Side-chain swaps in a minibinder against a HEPN domain-containing protein

Target, a HEPN domain-containing protein: MKEQVVKEWIERGKHDLEVAKILLAEEGYFDVVLFHLHQAVEKYLKGFLIHKGWELKKIHDLELLVTEAMSFDDVFQKYLDFGRKLTAFYYEGRYPPGPITPYSKEEVEKMIETAEEIINKLKEGIE

Starting binder: SMTREEAVEEALDNAVFYTRQGIPERVIKRIVKYIAFADSGETDEDAKNALVDEVVEEGKRRAAQ

The predicted pose of the binder on its target:
Amino acid sequence: MKEQVVKEWIERGKHDLEVAKILLAEEGYFDVVLFHLHQAVEKYLKGFLIHKGWELKKIHDLELLVTEAMSFDDVFQKYLDFGRKLTAFYYEGRYPPGPITPYSKEEVEKMIETAEEIINKLKEGIE
Amino acid sequence: SMTREEAVEEALDNAVFYTRQGIPERVIKRIVKYIAFADSGETDEDAKNALVDEVVEEGKRRAAQ
């Protein structure tokens, strides 16, 4: 039951990460890229937290979710600023008006690299 | 994990969202195909493409509402 729920969160997070990469290759949709990147990190965080015994909460703020993850492993502390930054694109991508500050492709690529870093650490913590 | 039906439902939701964003149909088909079939084991490319076309067309109809 709990393990199946964790697998479902991870599977959907994996979908969001791959969609972000597909959209990045098409260029010009960076707000949508970053929205999916937020969703990927959120879903992996929730999978990790549920695996650790956390009761699922309706939270989209990655800084809060990273803070929760820190109670189980201090390694996640370094991602607090990244989580705060990425959370902005969840809200901007859902509601008009559009995105906050435009990013270069290089900046978005770096954000994907950082997201992959945290996701890999989360996956290790589920094993 | 996800059933075929659940994966198709997720793909359709994305198709609606992307159509509203003005994302080209070619790109939407690539995303829908990934979401619907990433974990399915299906190898029949014609069957996959037929389902993708169906999902994308339904996504366009819903986005126009």

Nothing here was measured; every structure and every effect on binding is a prediction.

The first variant carried S1→W, at a binder loop position that only grazed target Q4, K7 and E11. Where this swap was made, predicted affinity slipped. W1 merely brushed target Q4, K7 and E8, and these polar residues probably offered the large ring nowhere to bury itself. The starting binder remained the parent, the best design so far.

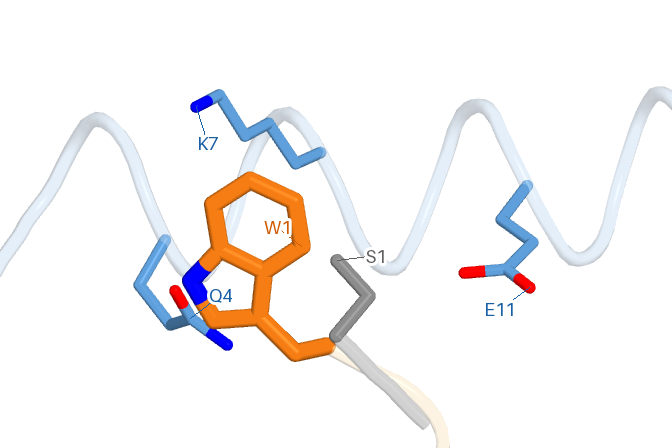
S1→W near target Q4, K7 and E11, with the old side chain gray, the new one orange and target residues blue. Throughout, dashed lines are the polar contacts of just the one model drawn; some don't hold up in repeat predictions, and the text doesn't count them.

Binder N14, in helix 1, lay at the edge of target H36, and loop residue I23 rested on target Y29. Tried N14→L with I23→T; binding dropped, per model. L14 stayed marginal and T23 hardly reached Y29. Binder I35 gained contact with target H15, but binder M2 lost its backbone hydrogen bond to target E11, and binder E10 its salt bridge to target R12. Poorer hydrophobic cover of Y29 may have contributed, though neither swap was isolated.

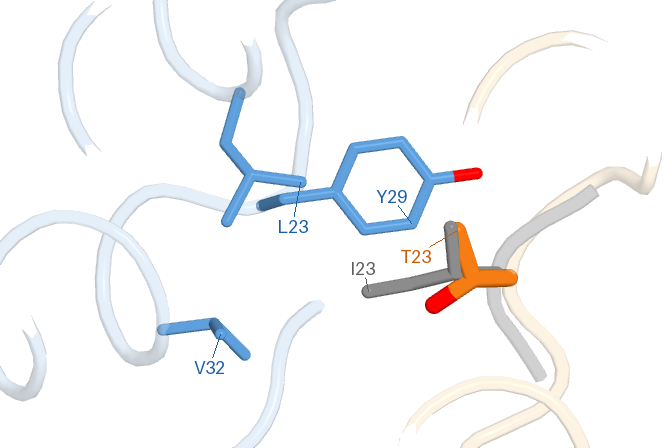
I23→T with target L23, Y29 and V32.

E10→T and V27→G came together. Binder E10, in helix 1, paired with target R12 and hydrogen-bonded to target H15, while V27, in helix 2, leaned on target E26. The pair amounted to a large downgrade in predicted binding. No reliable bound arrangement emerged, leaving no contacts to read. Threonine and especially glycine suit helices poorly, so the fold may have suffered.

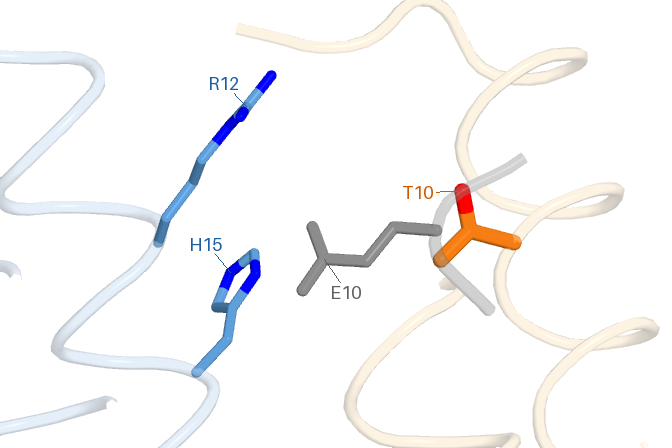
E10→T with target R12 and H15.

The next variant combined S1→N with D39→H. Binder S1 was peripheral, while loop residue D39 formed a salt bridge with target K14 and sat near the like-charged target E11. What the swaps did, basically, was reduce modelled binding. N1 skimmed E11, H39 lay against it with a hydrogen bond, and binder M2 reached target H15. Losing the K14 bridge plausibly outweighed these gains, but N1 could share the blame.

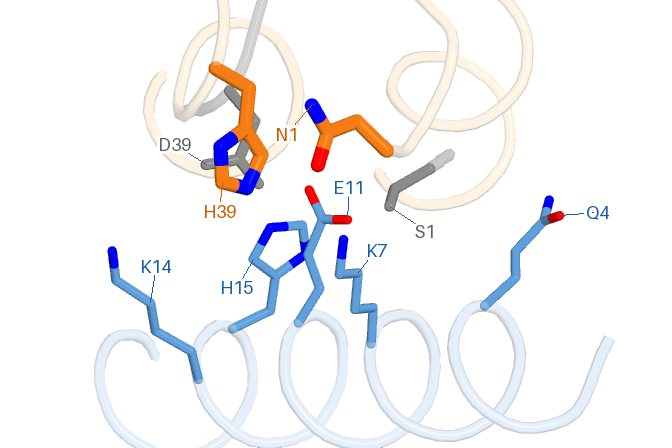
D39→H and S1→N with target Q4, K7, E11, K14 and H15.

E10→D shortened the binder acid that engaged target R12 and H15. All told, this variant was predicted to bind much like the parent, and it was not kept. D10 held no lasting target contact, and binder M2 no longer nestled against target E11. The glutamate's contacts apparently added little net binding, as is common for exposed polar pairs.

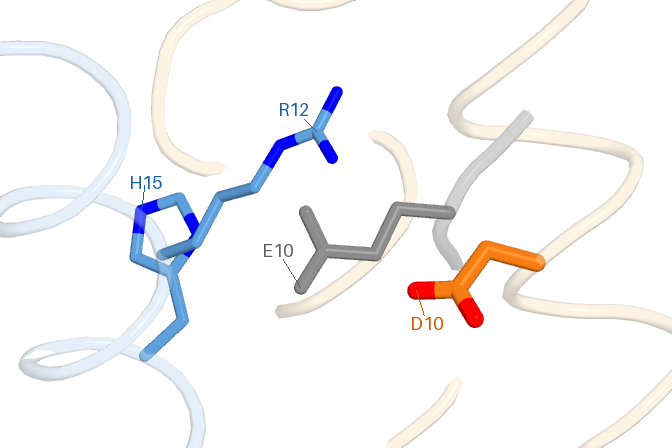
E10→D with target R12 and H15.

E6→Q in helix 1 and A36→I in helix 2 changed binder residues that had no persistent contact with the target. Predicted binding by this variant far surpassed that of the parent, and both swaps were carried forward. Q6 grazed target R12, I36 stayed off the target, and binder Q21 settled against target V32. These small changes did not explain so large a gain. Isoleucine might have improved the binder's internal packing.

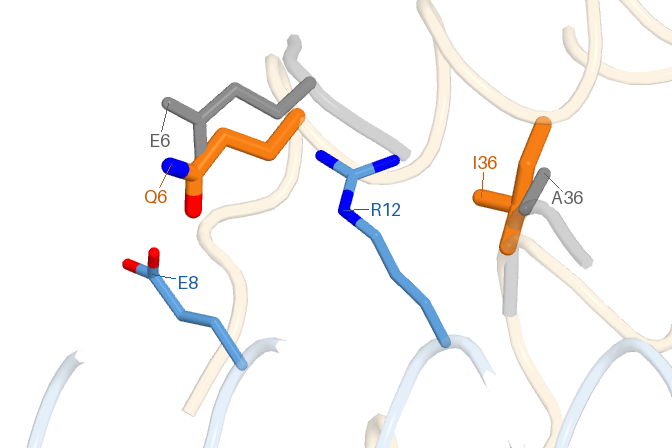
E6→Q and A36→I with target E8 and R12.

M2→N replaced a binder loop residue that lay across target E11 and R12 and hydrogen-bonded to E11 through its backbone. With this swap, computed affinity slipped. N2 still touched E11 and hydrogen-bonded to it, but lost R12. Methionine's longer, nonpolar chain probably covered the aliphatic stems of those charged residues better.

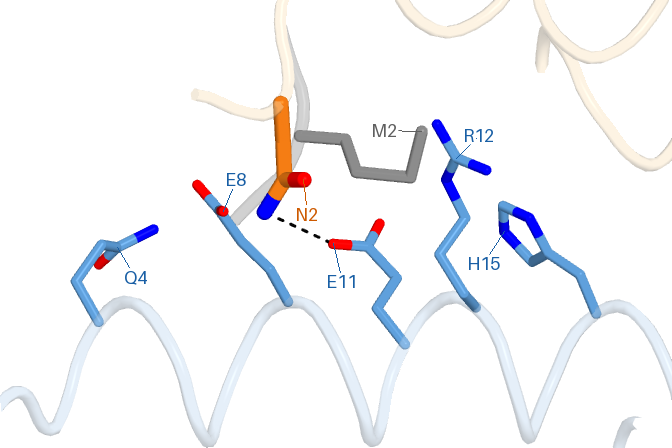
M2→N with target Q4, E8, E11, R12 and H15.

Binder A38 sat in a loop without a regular target partner. Tried A38→S; binding held steady, per model, and the parent stayed. S38 only just reached target H15, so the added hydroxyl seemed to find little to do.

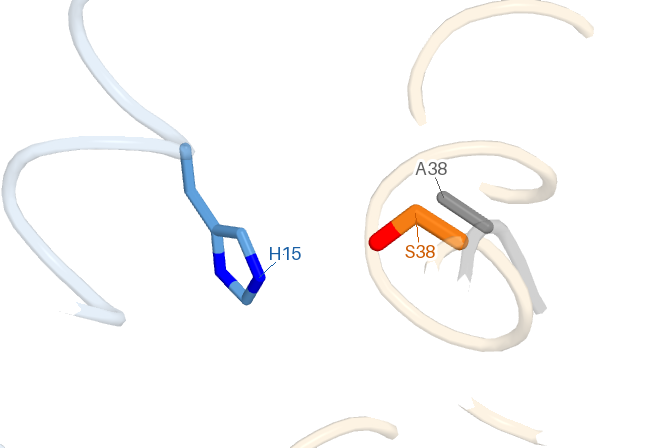
A38→S with target H15.

R26→Y replaced the arginine in binder helix 2 that formed a salt bridge with target E26. The swap counted as a steep downgrade in expected binding. Y26 lay against E26 and hydrogen-bonded to it, so contact survived. What the acid apparently needed was a positive charge, which tyrosine could not supply.

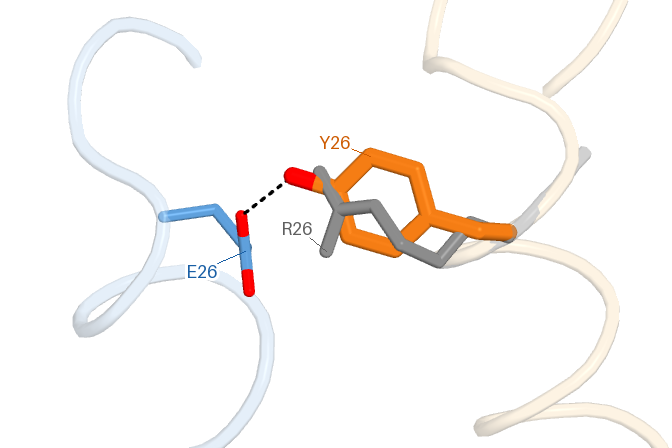
R26→Y with target E26.

Q6→E was paired with Y34→L. Binder Q6 brushed target R12, and Y34, in helix 2, spread over target H15, E18 and I22. In essence, the swaps left predicted binding as it was, and neither was kept. E6 fell out of contact, and L34 retained H15 and E18 but not I22. Elsewhere, binder G22 and D39 gained hydrogen bonds to target Y29 and H15 respectively, and binder I23 met target L23. Binder M2 let go of target E11, and binder E10 lost its hydrogen bond to H15. Gains and losses may have cancelled.

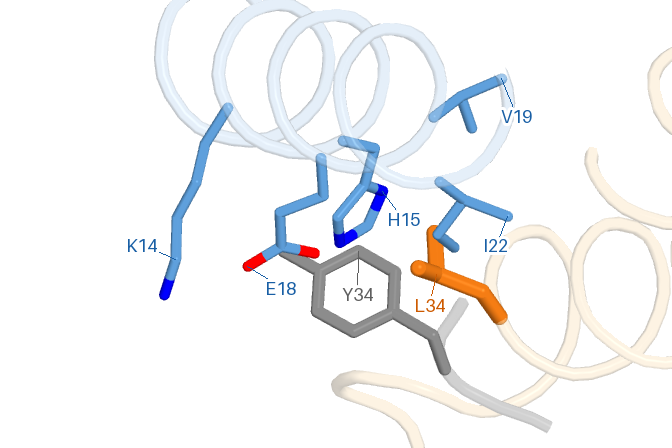
Y34→L with target K14, H15, E18, V19 and I22.

M2→R put a positive charge where the binder's methionine rested on target E11 and R12. Overall, this variant bound more weakly in the prediction. R2 left both residues and hydrogen-bonded to target H15, as did binder D39, while binder E10 lost its hold on R12 and H15. As with asparagine, giving up methionine's nonpolar contact was a likely cost.

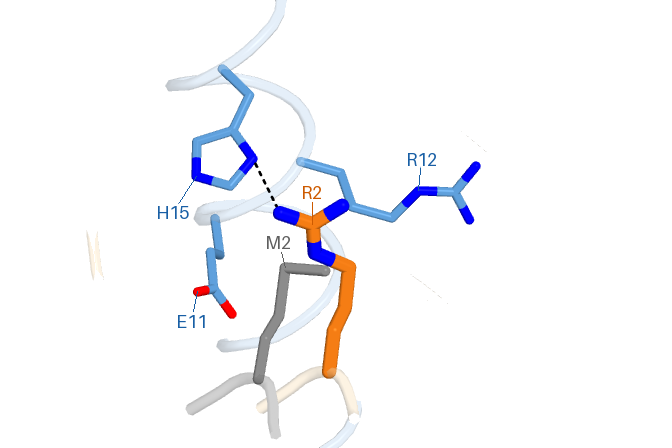
M2→R with target E11, R12 and H15.

Y34→L was then made alone, removing the binder ring that covered target H15, E18 and I22. Modelled binding resembled that of the parent, which was retained. L34 again lost I22, with the same shifts elsewhere, so the ring seemed dispensable. Because the L34 binder fared alike with Q6 or E6, the earlier large gain more likely came from A36→I.

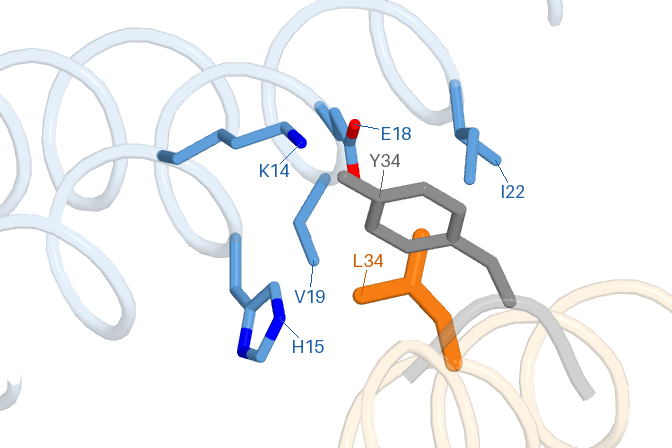
Y34→L with target K14, H15, E18, V19 and I22.

A7→K lengthened a residue in binder helix 1 that had made no stable target contact. Where this swap was made, predicted affinity climbed, and the variant became the parent. K7 formed a salt bridge with target E11. Lysine's reach probably let it add a complementary charge without displacing existing contacts.

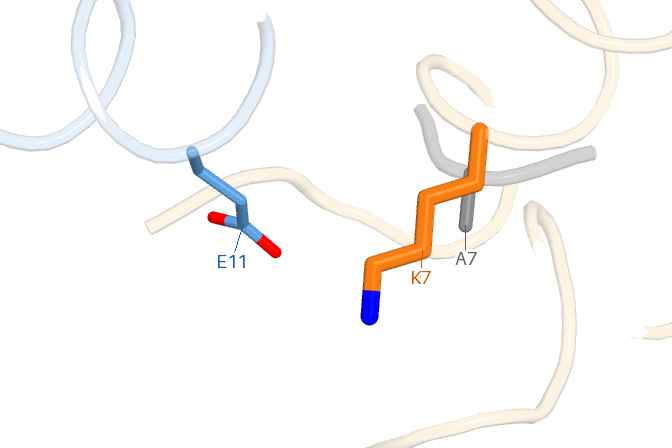
A7→K with target E11.

Binder E10 engaged target R12 and H15, and I31, in helix 2, sat against target V19, I22 and L23. Tried E10→D with I31→A; binding dropped sharply, per model. D10 disengaged and A31 scarcely reached V19, although binder Y18 picked up L23. Since E10→D alone had been neutral in an earlier parent, the likelier cause was alanine leaving this hydrophobic patch unfilled.

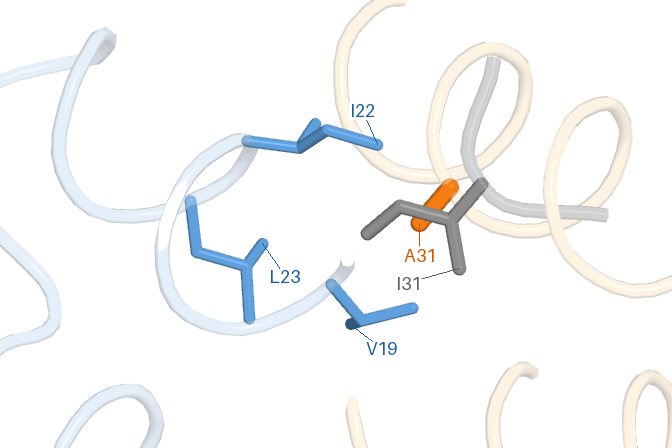
I31→A with target V19, I22 and L23.

I31→F enlarged the same binder residue, which spanned target V19, I22 and L23. This swap was a major downgrade to computed binding. F31 kept only V19. Binder Y34 lost target I22 and binder I35 lost target V19, while binder I23 gained target L23. The rigid ring probably pushed helix 2 out of position, which, with the alanine result, suggested that shape mattered as well as hydrophobicity.

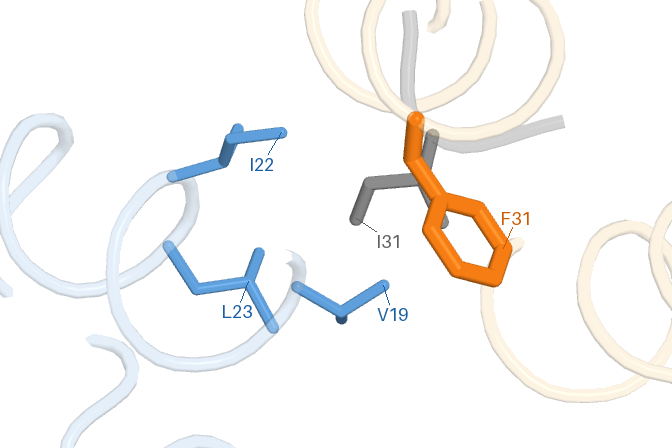
I31→F with target V19, I22 and L23.

N14→Y placed an aromatic ring in binder helix 1, where asparagine had lightly touched target H36. What it did, basically, was cut predicted binding severely. Y14 rested on H36 and hydrogen-bonded to target D16, but binder E10 lost its salt bridge to target R12. That bridge also vanished in the variant containing N14→L. As E10→D had shed it harmlessly, its loss here may have signalled a wider shift caused by crowding at position 14.

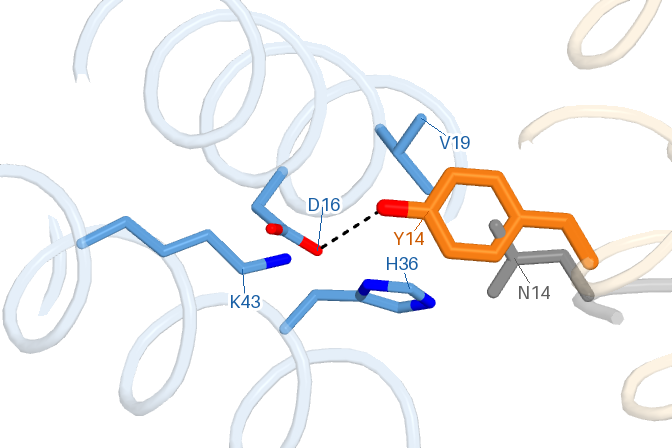
N14→Y with target D16, V19, H36 and K43.

The best design carried E6→Q, A7→K and A36→I, and was predicted to bind far better than the start, with a confidently modelled interface.

Its sequence: SMTREQKVEEALDNAVFYTRQGIPERVIKRIVKYIIFADSGETDEDAKNALVDEVVEEGKRRAAQ

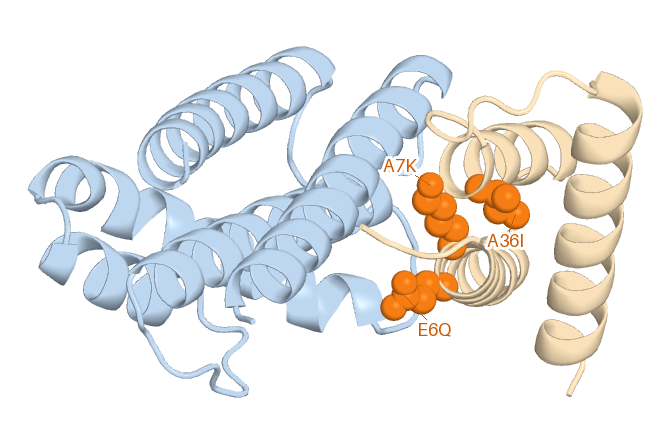
The whole final complex, with the target pale blue, the binder pale orange and the side chains changed from the start as orange spheres.

For this target, the predictions favored a closely fitted hydrophobic centre bordered by complementary charges. Binder position 31 did best as isoleucine, covering target V19, I22 and L23, with binder I35 alongside and either tyrosine or leucine at 34. Binder F17, Y18, I23 and P24 extended the cover over target Y29, V32, F35 and H36, though none was varied alone. Away from the interface, isoleucine at 36 appeared helpful on indirect evidence.

Around the centre, the predictions favored positive side chains facing the target's acids: binder R26, accompanied by R30, at target E26, and binder K7 at target E11. They also favored methionine at 2 and, less certainly, an acid at 39 facing target K14, while position 10 accepted either acid. They argued against shrinking or enlarging I31, removing the charge of R26, placing bulky residues at 1 or 14, and combining threonine at 10 with glycine at 27.